Tuning a nanobody against a glutathione S-transferase N-terminal domain

The target, a glutathione S-transferase N-terminal domain-containing protein from Neisseriaceae, has this sequence: MKDFTLYTVPQSRGGMVLWMLEECGADYDTVVLSYDSVKSLDYLAVNPMGKVPALKHRGQVLTESAAIVTYLAEQFPEKNLIPAVGSEERGQYYR

The binder is a nanobody, numbered straight along its chain rather than by an antibody scheme, and it starts as: QVQLVESGGGLVQPGRSLRLSCAASGYTVSLYTMAWYRQAPGKQRELVASIDTYGRLLYADSVKGRFTISRDNGKNTVYLQMNSLKPEDTAVYYCNVIFDPYWGQGTQVTVSS

A model of the two together, with the target as the first chain:
């Protein structure tokens, strides 16, 4: 089992979280869902809101892409990453 | 190696109860959304009940009010208490981490007159 699990659909805000996981060098897996499978009983058992992206880490499930990116920056402070405040609002990262 | 072992199945009459156990080794059940599934002959495997890392419970409509999922973190074990059993509950029952592709042998539950 990997340290992080990202729940996402293709071509979604989950791409920003995926990019952040790569920048952090995080140990992660990805569960790729469809827009139909985010409504499944299986996904609702993980995330009752039925939305993506969601990130599981150490028994916690975090939602909202901006909050997830901020959390990841806090987990890897040695990387000095700049958390995005909503991907549509900023559009880029600094080192 | 990660392993989940289901037990507690059997042949029972309608209206009776069974308690299934899922003993885990190789990971901590409280850190994952754990679920019970069942598969009747000729049917697809379906989620029956789940317990998430916060203790939130979810049940399929067909078992609500009759089945209860629970977790004992000290024993690293997940349970399914099945009350008021019906013939349509007949299936192989599996325990798994949600979205994990590896399945155990399961435990057979047969509800029959």
């Amino acid at each position: 089992m990997k340290d992080f699990t990202l729940y996402t659909v293709p071509q979604s805000r989950g791409g920003m979280v995926l990019w952040m996981l790569e920048e952090c060098g995080a140990d992660y897996d990805t569960v790729v869902l469809s827009y139909d499978s985010v409504k499944s009983l299986d996904y609702l058992a993980v995330n009752p809101m039925g939305k993506v992206p969601a990130l599981k880490h150490r028994g916690q499930v975090l939602t909202e892409s901006a909050a997830i990116v901020t959390y990841l920056a806090e987990q890897f402070p040695e990387k000095n990453l700049i958390p995005a405040v909503g991907s549509e609002e900023r559009g880029q990262y600094y080192r | 190696q990660v392993q989940l072992v289901e037990s507690g199945g059997g042949l029972v009459q309608p209206g009776r109860s069974l308690r299934l156990s899922c003993a885990a080794s190789g990971y901590t059940v409280s850190l994952y959304t754990m679920a019970w599934y069942r598969q009747a002959p000729g049917k697809q495997r379906e989620l029956v009940a789940s317990i998430d890392t916060y203790g939130r419970l979810l049940y399929a409509d067909s078992v609500k009010g009759r089945f209860t999922i629970s977790r004992d973190n000290g024993k690293n074990t997940v349970y399914l208490q099945m009350n008021s059993l019906k013939p349509e509950d007949t299936a192989v029952y599996y325990c798994n981490v949600i979205f994990d592709p590896y399945w155990g042998q399961g435990t057979q539950v047969t509800v029959s007159s």

The site centers on a helical stretch of the target from Leu41 to Val46. Around it lie strand residues, including Tyr7, Val31, Leu33, Lys56 and Val61, and the loop residues Met1, Pro48 and Gly59. All structures and binding effects described here are computed, and none is a laboratory measurement. Each candidate is made from and compared with the parent sequence, meaning the best design up to that point.

The first candidate, Val97Tyr, is predicted to impair binding severely. In the parent sequence, this CDR3 valine rests against the target's Met1. With tyrosine there is no reliable model of the complex, perhaps because the large ring cannot fit where a compact side chain sits.

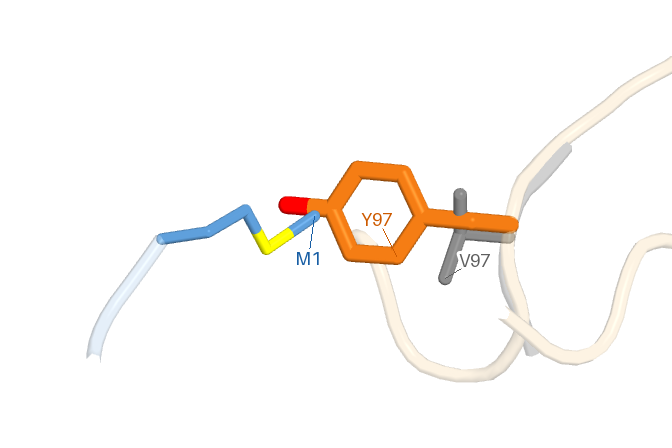
Val97Tyr laid onto the parent's pose near target Met1, with the old side chain gray, the new one orange and target residues blue. In every panel, a dashed line is a polar contact in that particular model; the text follows the consensus of the predictions, so the two can differ.

Tyr54Lys/Asp100Ser is expected to be a much weaker binder. Tyr54, in CDR2, hydrogen bonds to the backbone of target Val61, while Asp100, in CDR3, only grazes target Met1. Losing the tyrosine's bond is a plausible cause, but the candidate has no dependable placement and the two substitutions cannot be separated.

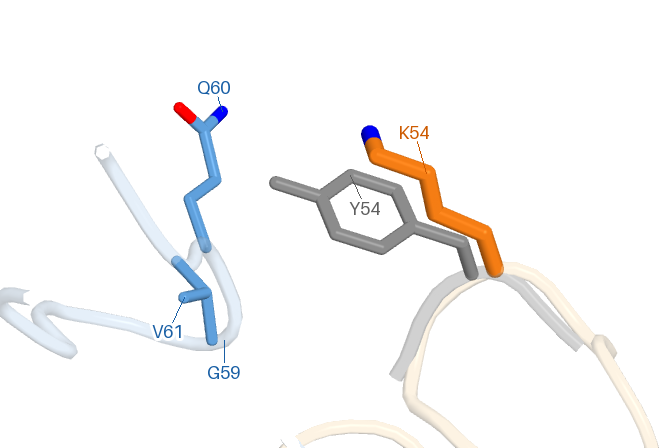
Tyr54Lys with target Gly59, Gln60 and Val61.

Asp52Gln/Phe99Glu is predicted to be very harmful. Asp52 of CDR2 hardly reaches target Ala45, but Phe99 of CDR3 nestles among the target's Tyr7, Val31, Leu33, Asp42, Tyr43 and Val46. Glutamate would put a negative charge in this largely hydrophobic pocket, next to an aspartate. That could explain why no convincing complex emerges, though Gln52 may contribute.

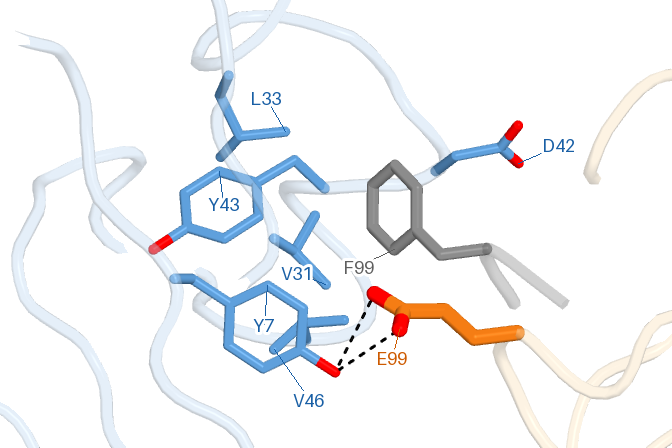
Phe99Glu among target Tyr7, Val31, Leu33, Asp42, Tyr43 and Val46.

Thr33Ile is predicted to leave binding about the same. The CDR1 threonine lies against target Ala45, and isoleucine reaches Val46 as well. Nearby, the binder's Ile98 trades target Val46 for Ala45, its Tyr32 loses packing on target Lys56, and its Leu58 loses target Ala45. The gains and losses seem to cancel, and the parent sequence keeps threonine.

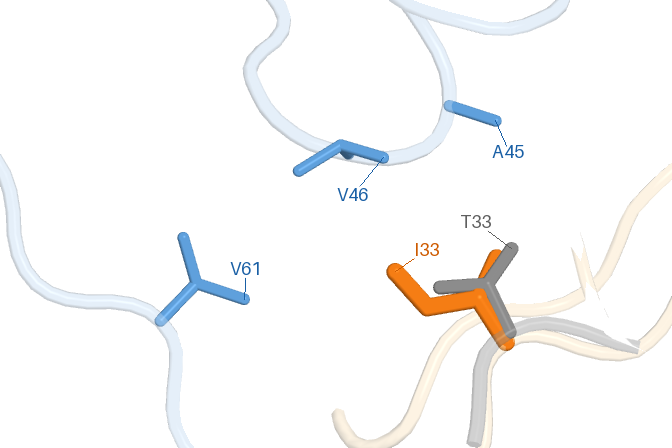
Thr33Ile with target Ala45, Val46 and Val61.

With Leu58Thr, predicted binding falls sharply. This CDR2 leucine covers Leu41, Leu44 and Ala45, a nonpolar face of the target helix. Threonine is shorter and more polar, so it probably cannot cover the same patch, and the model no longer settles on a binding position.

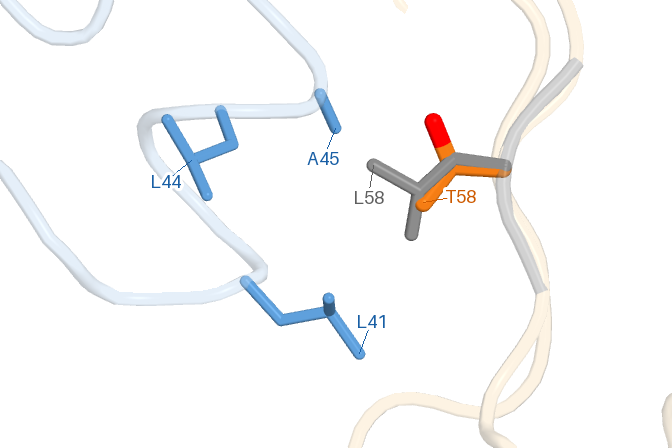
Leu58Thr laid onto the parent's pose beside target Leu41, Leu44 and Ala45.

Tyr54Glu is expected to give a far weaker binder, with no trustworthy pose. Here the tyrosine that bonds to the backbone of target Val61 is replaced alone. Its hydroxyl can donate a hydrogen bond from the end of a rigid ring, which a charged glutamate cannot do. Lysine appeared here in another poor candidate, so reach and shape may matter more than the sign of the charge.

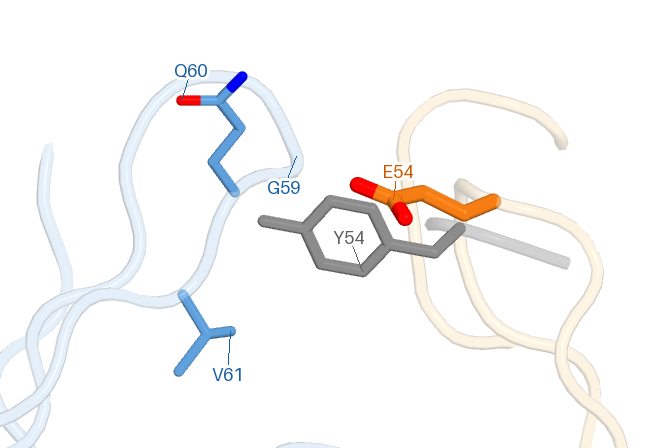
Tyr54Glu with target Gly59, Gln60 and Val61.

Arg56Leu is predicted to impair binding heavily. The binder's Arg56, in CDR2, lies against target Pro48, and the leucine version cannot be placed with confidence. Leucine might seem a natural partner for proline, so that contact alone does not explain the result. Arginine's length or charge may be involved.

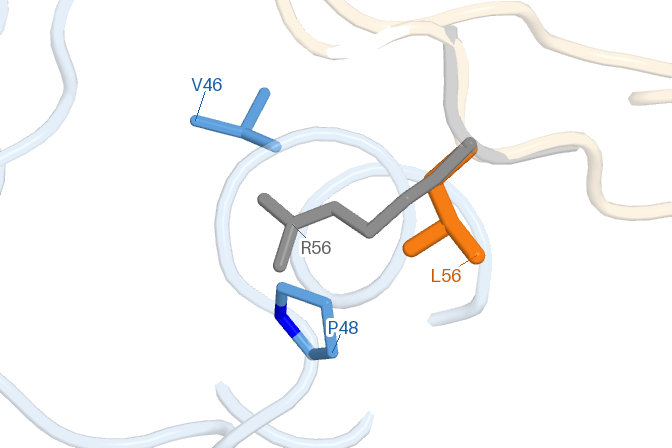
Arg56Leu laid onto the parent's pose near target Val46 and Pro48.

Thr53Ser is predicted to improve binding. Both residues, at this CDR2 position, sit against target Gly59 and hydrogen bond to its backbone, so the contacts do not account for the gain. Serine keeps the hydroxyl and drops a methyl group, which may ease the approach to the target's loop. This candidate becomes the parent sequence.

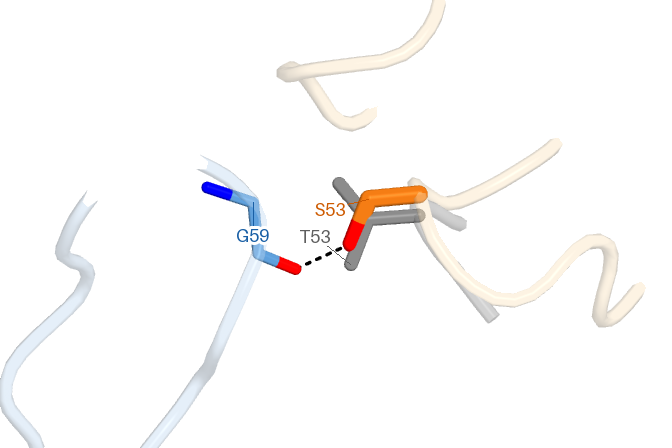
Thr53Ser beside target Gly59.

Phe99Tyr is expected to make a stronger binder. The ring keeps its packing on the target's Tyr7, Val31, Leu33, Asp42, Tyr43 and Val46, and gains a hydrogen bond to the backbone of Tyr43. A touch between the binder's Thr33 and target Val46 is lost. The likely benefit is that the added hydroxyl finds a polar partner while the ring still fills the pocket. Tyr99 joins Ser53 in the parent sequence.

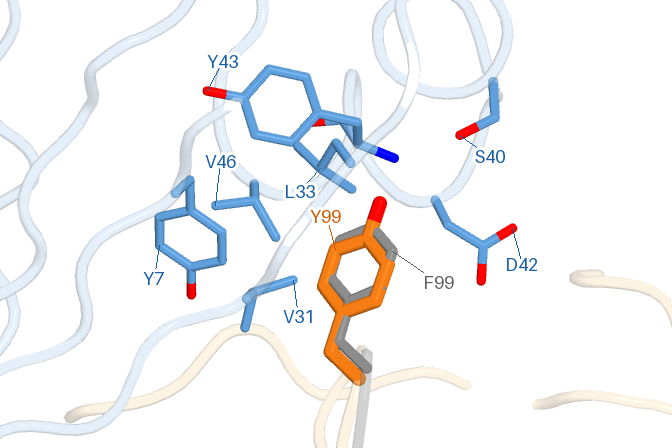
Phe99Tyr among target Tyr7, Val31, Leu33, Ser40, Asp42, Tyr43 and Val46.

Ile98Phe/Asp100Ala is predicted to harm binding badly. In the current parent sequence, CDR3's Ile98 presses on target Asp42 and Val46, and Asp100 now rests on target Met1. A phenyl ring may crowd the helix, or the loop may need its aspartate. With no credible complex to inspect, either remains possible.

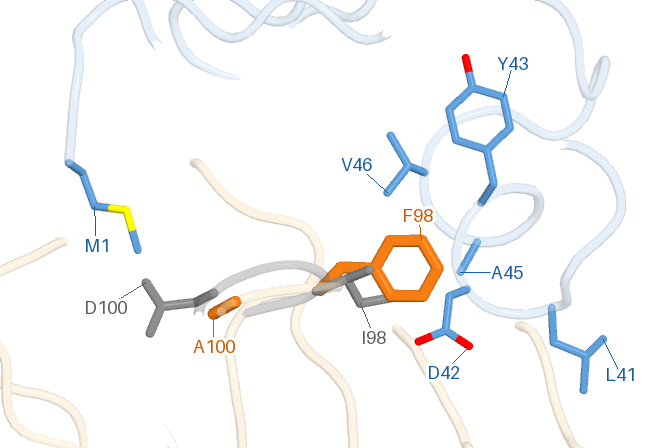
Ile98Phe/Asp100Ala laid onto the parent's pose with target Met1, Leu41, Asp42, Tyr43, Ala45 and Val46.

For Tyr32Leu/Asp100Phe, the prediction is a much weaker binder whose position on the target is uncertain. Tyr32 of CDR1 contacts target Met1 and Lys56, and aromatic rings are good partners for both methionine and lysine. Leucine gives up that flat surface just as phenylalanine adds bulk near Met1, and either change could be responsible.

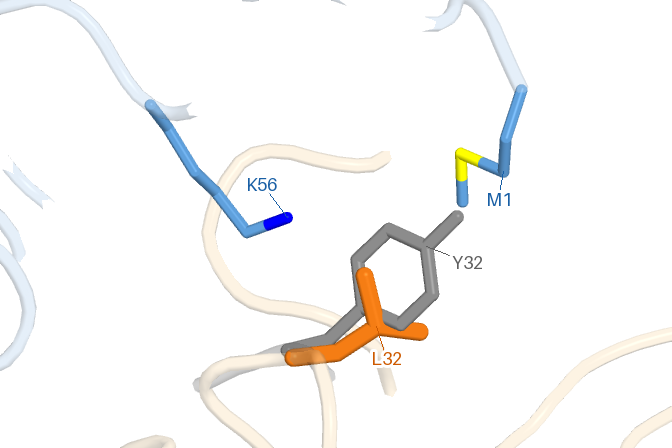
Tyr32Leu laid onto the parent's pose with target Met1 and Lys56.

Ser50Gly is predicted to weaken binding greatly. This CDR2 serine only brushes target Ala45, too faint a contact to explain the loss of a well-defined complex. Glycine makes a backbone more flexible, so one possibility is that serine helps hold the nanobody's binding surface in shape.

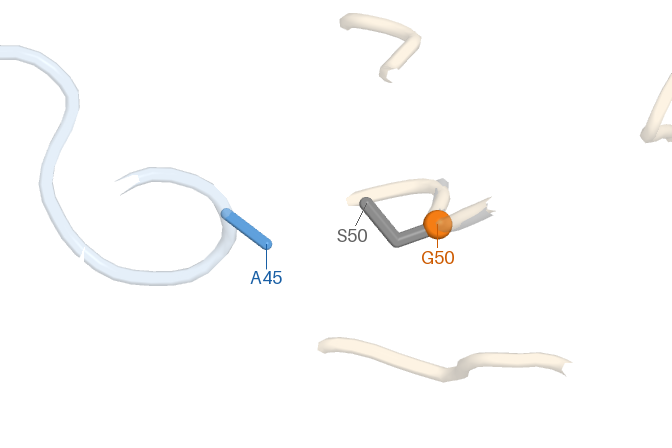
Ser50Gly laid onto the parent's pose near target Ala45.

Asp100Pro is expected to be strongly harmful. The aspartate's packing on target Met1 gives way to a complex that cannot be modelled reliably. Proline removes a charge and constrains the backbone, either of which could disturb CDR3 right beside Tyr99. Serine, alanine and phenylalanine also featured in poor candidates here, so the aspartate itself may matter, although those all came with a second substitution.

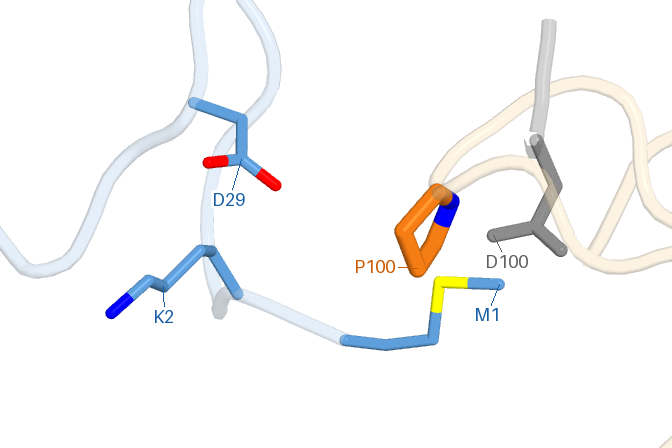
Asp100Pro laid onto the parent's pose near target Met1, Lys2 and Asp29.

Val97Phe/Asp100Phe is predicted to impair binding by a wide margin. Both original CDR3 residues touch target Met1, and with two rings in their place no clear binding mode remains. Crowding would fit the earlier result for tyrosine at position 97, but loss of the aspartate could also be the cause.

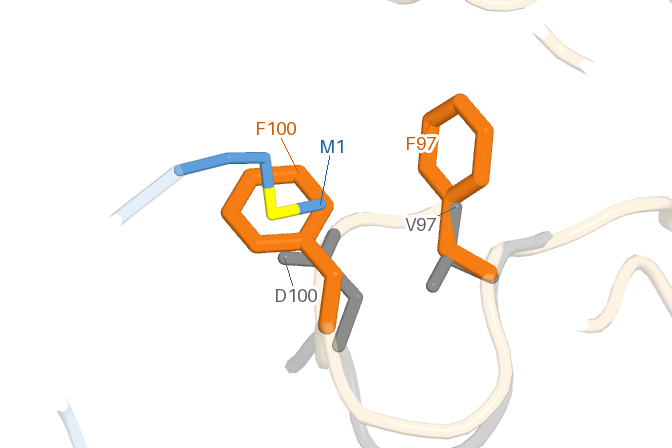
Val97Phe/Asp100Phe laid onto the parent's pose around target Met1.

Tyr27Phe/Ile98Val is predicted to be helpful. Tyr27 in CDR1 has no consistent contact with the target, whereas Phe27 packs against its Met1. The smaller Val98 keeps isoleucine's contacts with target Asp42 and Val46. Elsewhere, the binder's Tyr37 loses packing on target Asp42 while keeping its hydrogen bond, and its Leu58 leaves target Ala45. The gain could come from better cover for Met1, an easier fit against the helix, or both. The pair enters the parent sequence together.

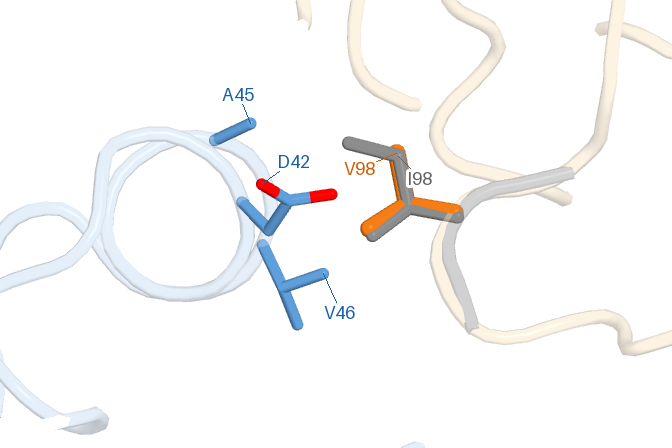
Ile98Val with target Asp42, Ala45 and Val46.

Arg56Gln/Val98Tyr is expected to bind far more weakly, and its pose is unresolved. It removes the arginine that lies on target Pro48 and puts a ring where valine meets target Asp42 and Val46. Both changes echo earlier setbacks, but this candidate cannot show which matters more.

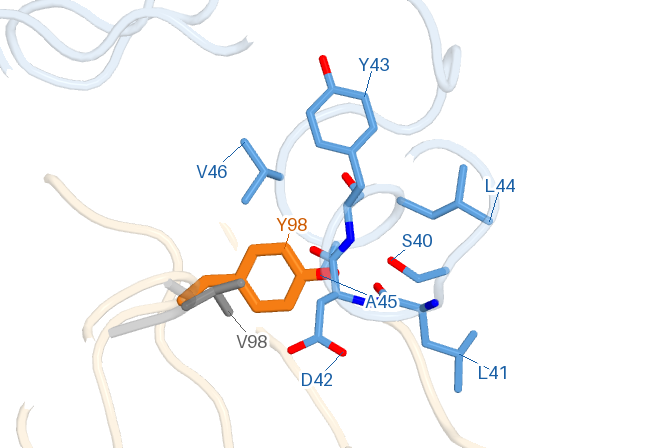
Val98Tyr laid onto the parent's pose beside target residues Ser40 through Val46.

The best design overall carries Tyr27Phe/Thr53Ser/Ile98Val/Phe99Tyr. It has a confidently modelled interface and is predicted to bind much better than the starting nanobody. Its sequence is: QVQLVESGGGLVQPGRSLRLSCAASGFTVSLYTMAWYRQAPGKQRELVASIDSYGRLLYADSVKGRFTISRDNGKNTVYLQMNSLKPEDTAVYYCNVVYDPYWGQGTQVTVSS

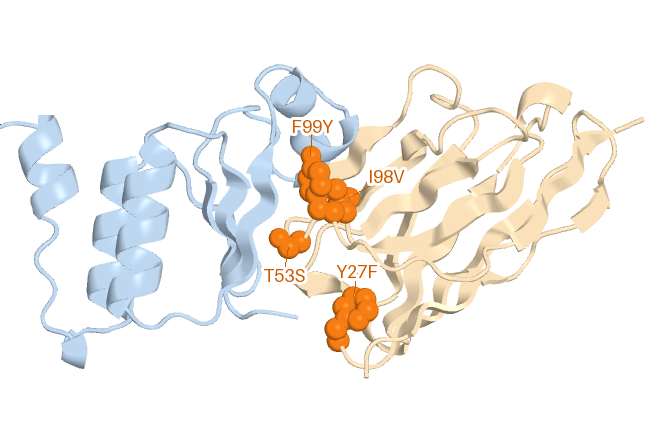
The whole final complex, with the target pale blue, the binder pale orange and side chains that differ from the start as orange spheres.

Against this target, the predictions favor an aromatic ring at binder position 99, ideally tyrosine, which fills the pocket beside the target helix and bonds to the backbone of target Tyr43. Along that helix they favor leucine at binder position 58 and a compact branched residue at 98, with either threonine or isoleucine tolerated at 33. The framework residues Tyr37 and Leu47 also meet the helix but are untested.

Near target Gly59 and Val61, the predictions favor side chains that hydrogen bond to the backbone, namely a small serine at binder position 53 and a long, rigid tyrosine at 54. Around target Met1, the preferred design has Phe27, Tyr32, Val97 and Asp100, although the benefit of Phe27 is seen only together with Val98. The binder's Ser50 and Arg56 are worth keeping despite their modest contacts.

The predictions argue against a large ring at binder position 97, a shorter polar residue at 58, glutamate at 54 and proline at 100. Rings at 98, a charge at 99 and other replacements for Asp100 also look risky, though that evidence comes from paired substitutions. Every predicted gain comes from conservative changes, adding or removing a hydroxyl or methyl group while keeping the side chain's basic shape.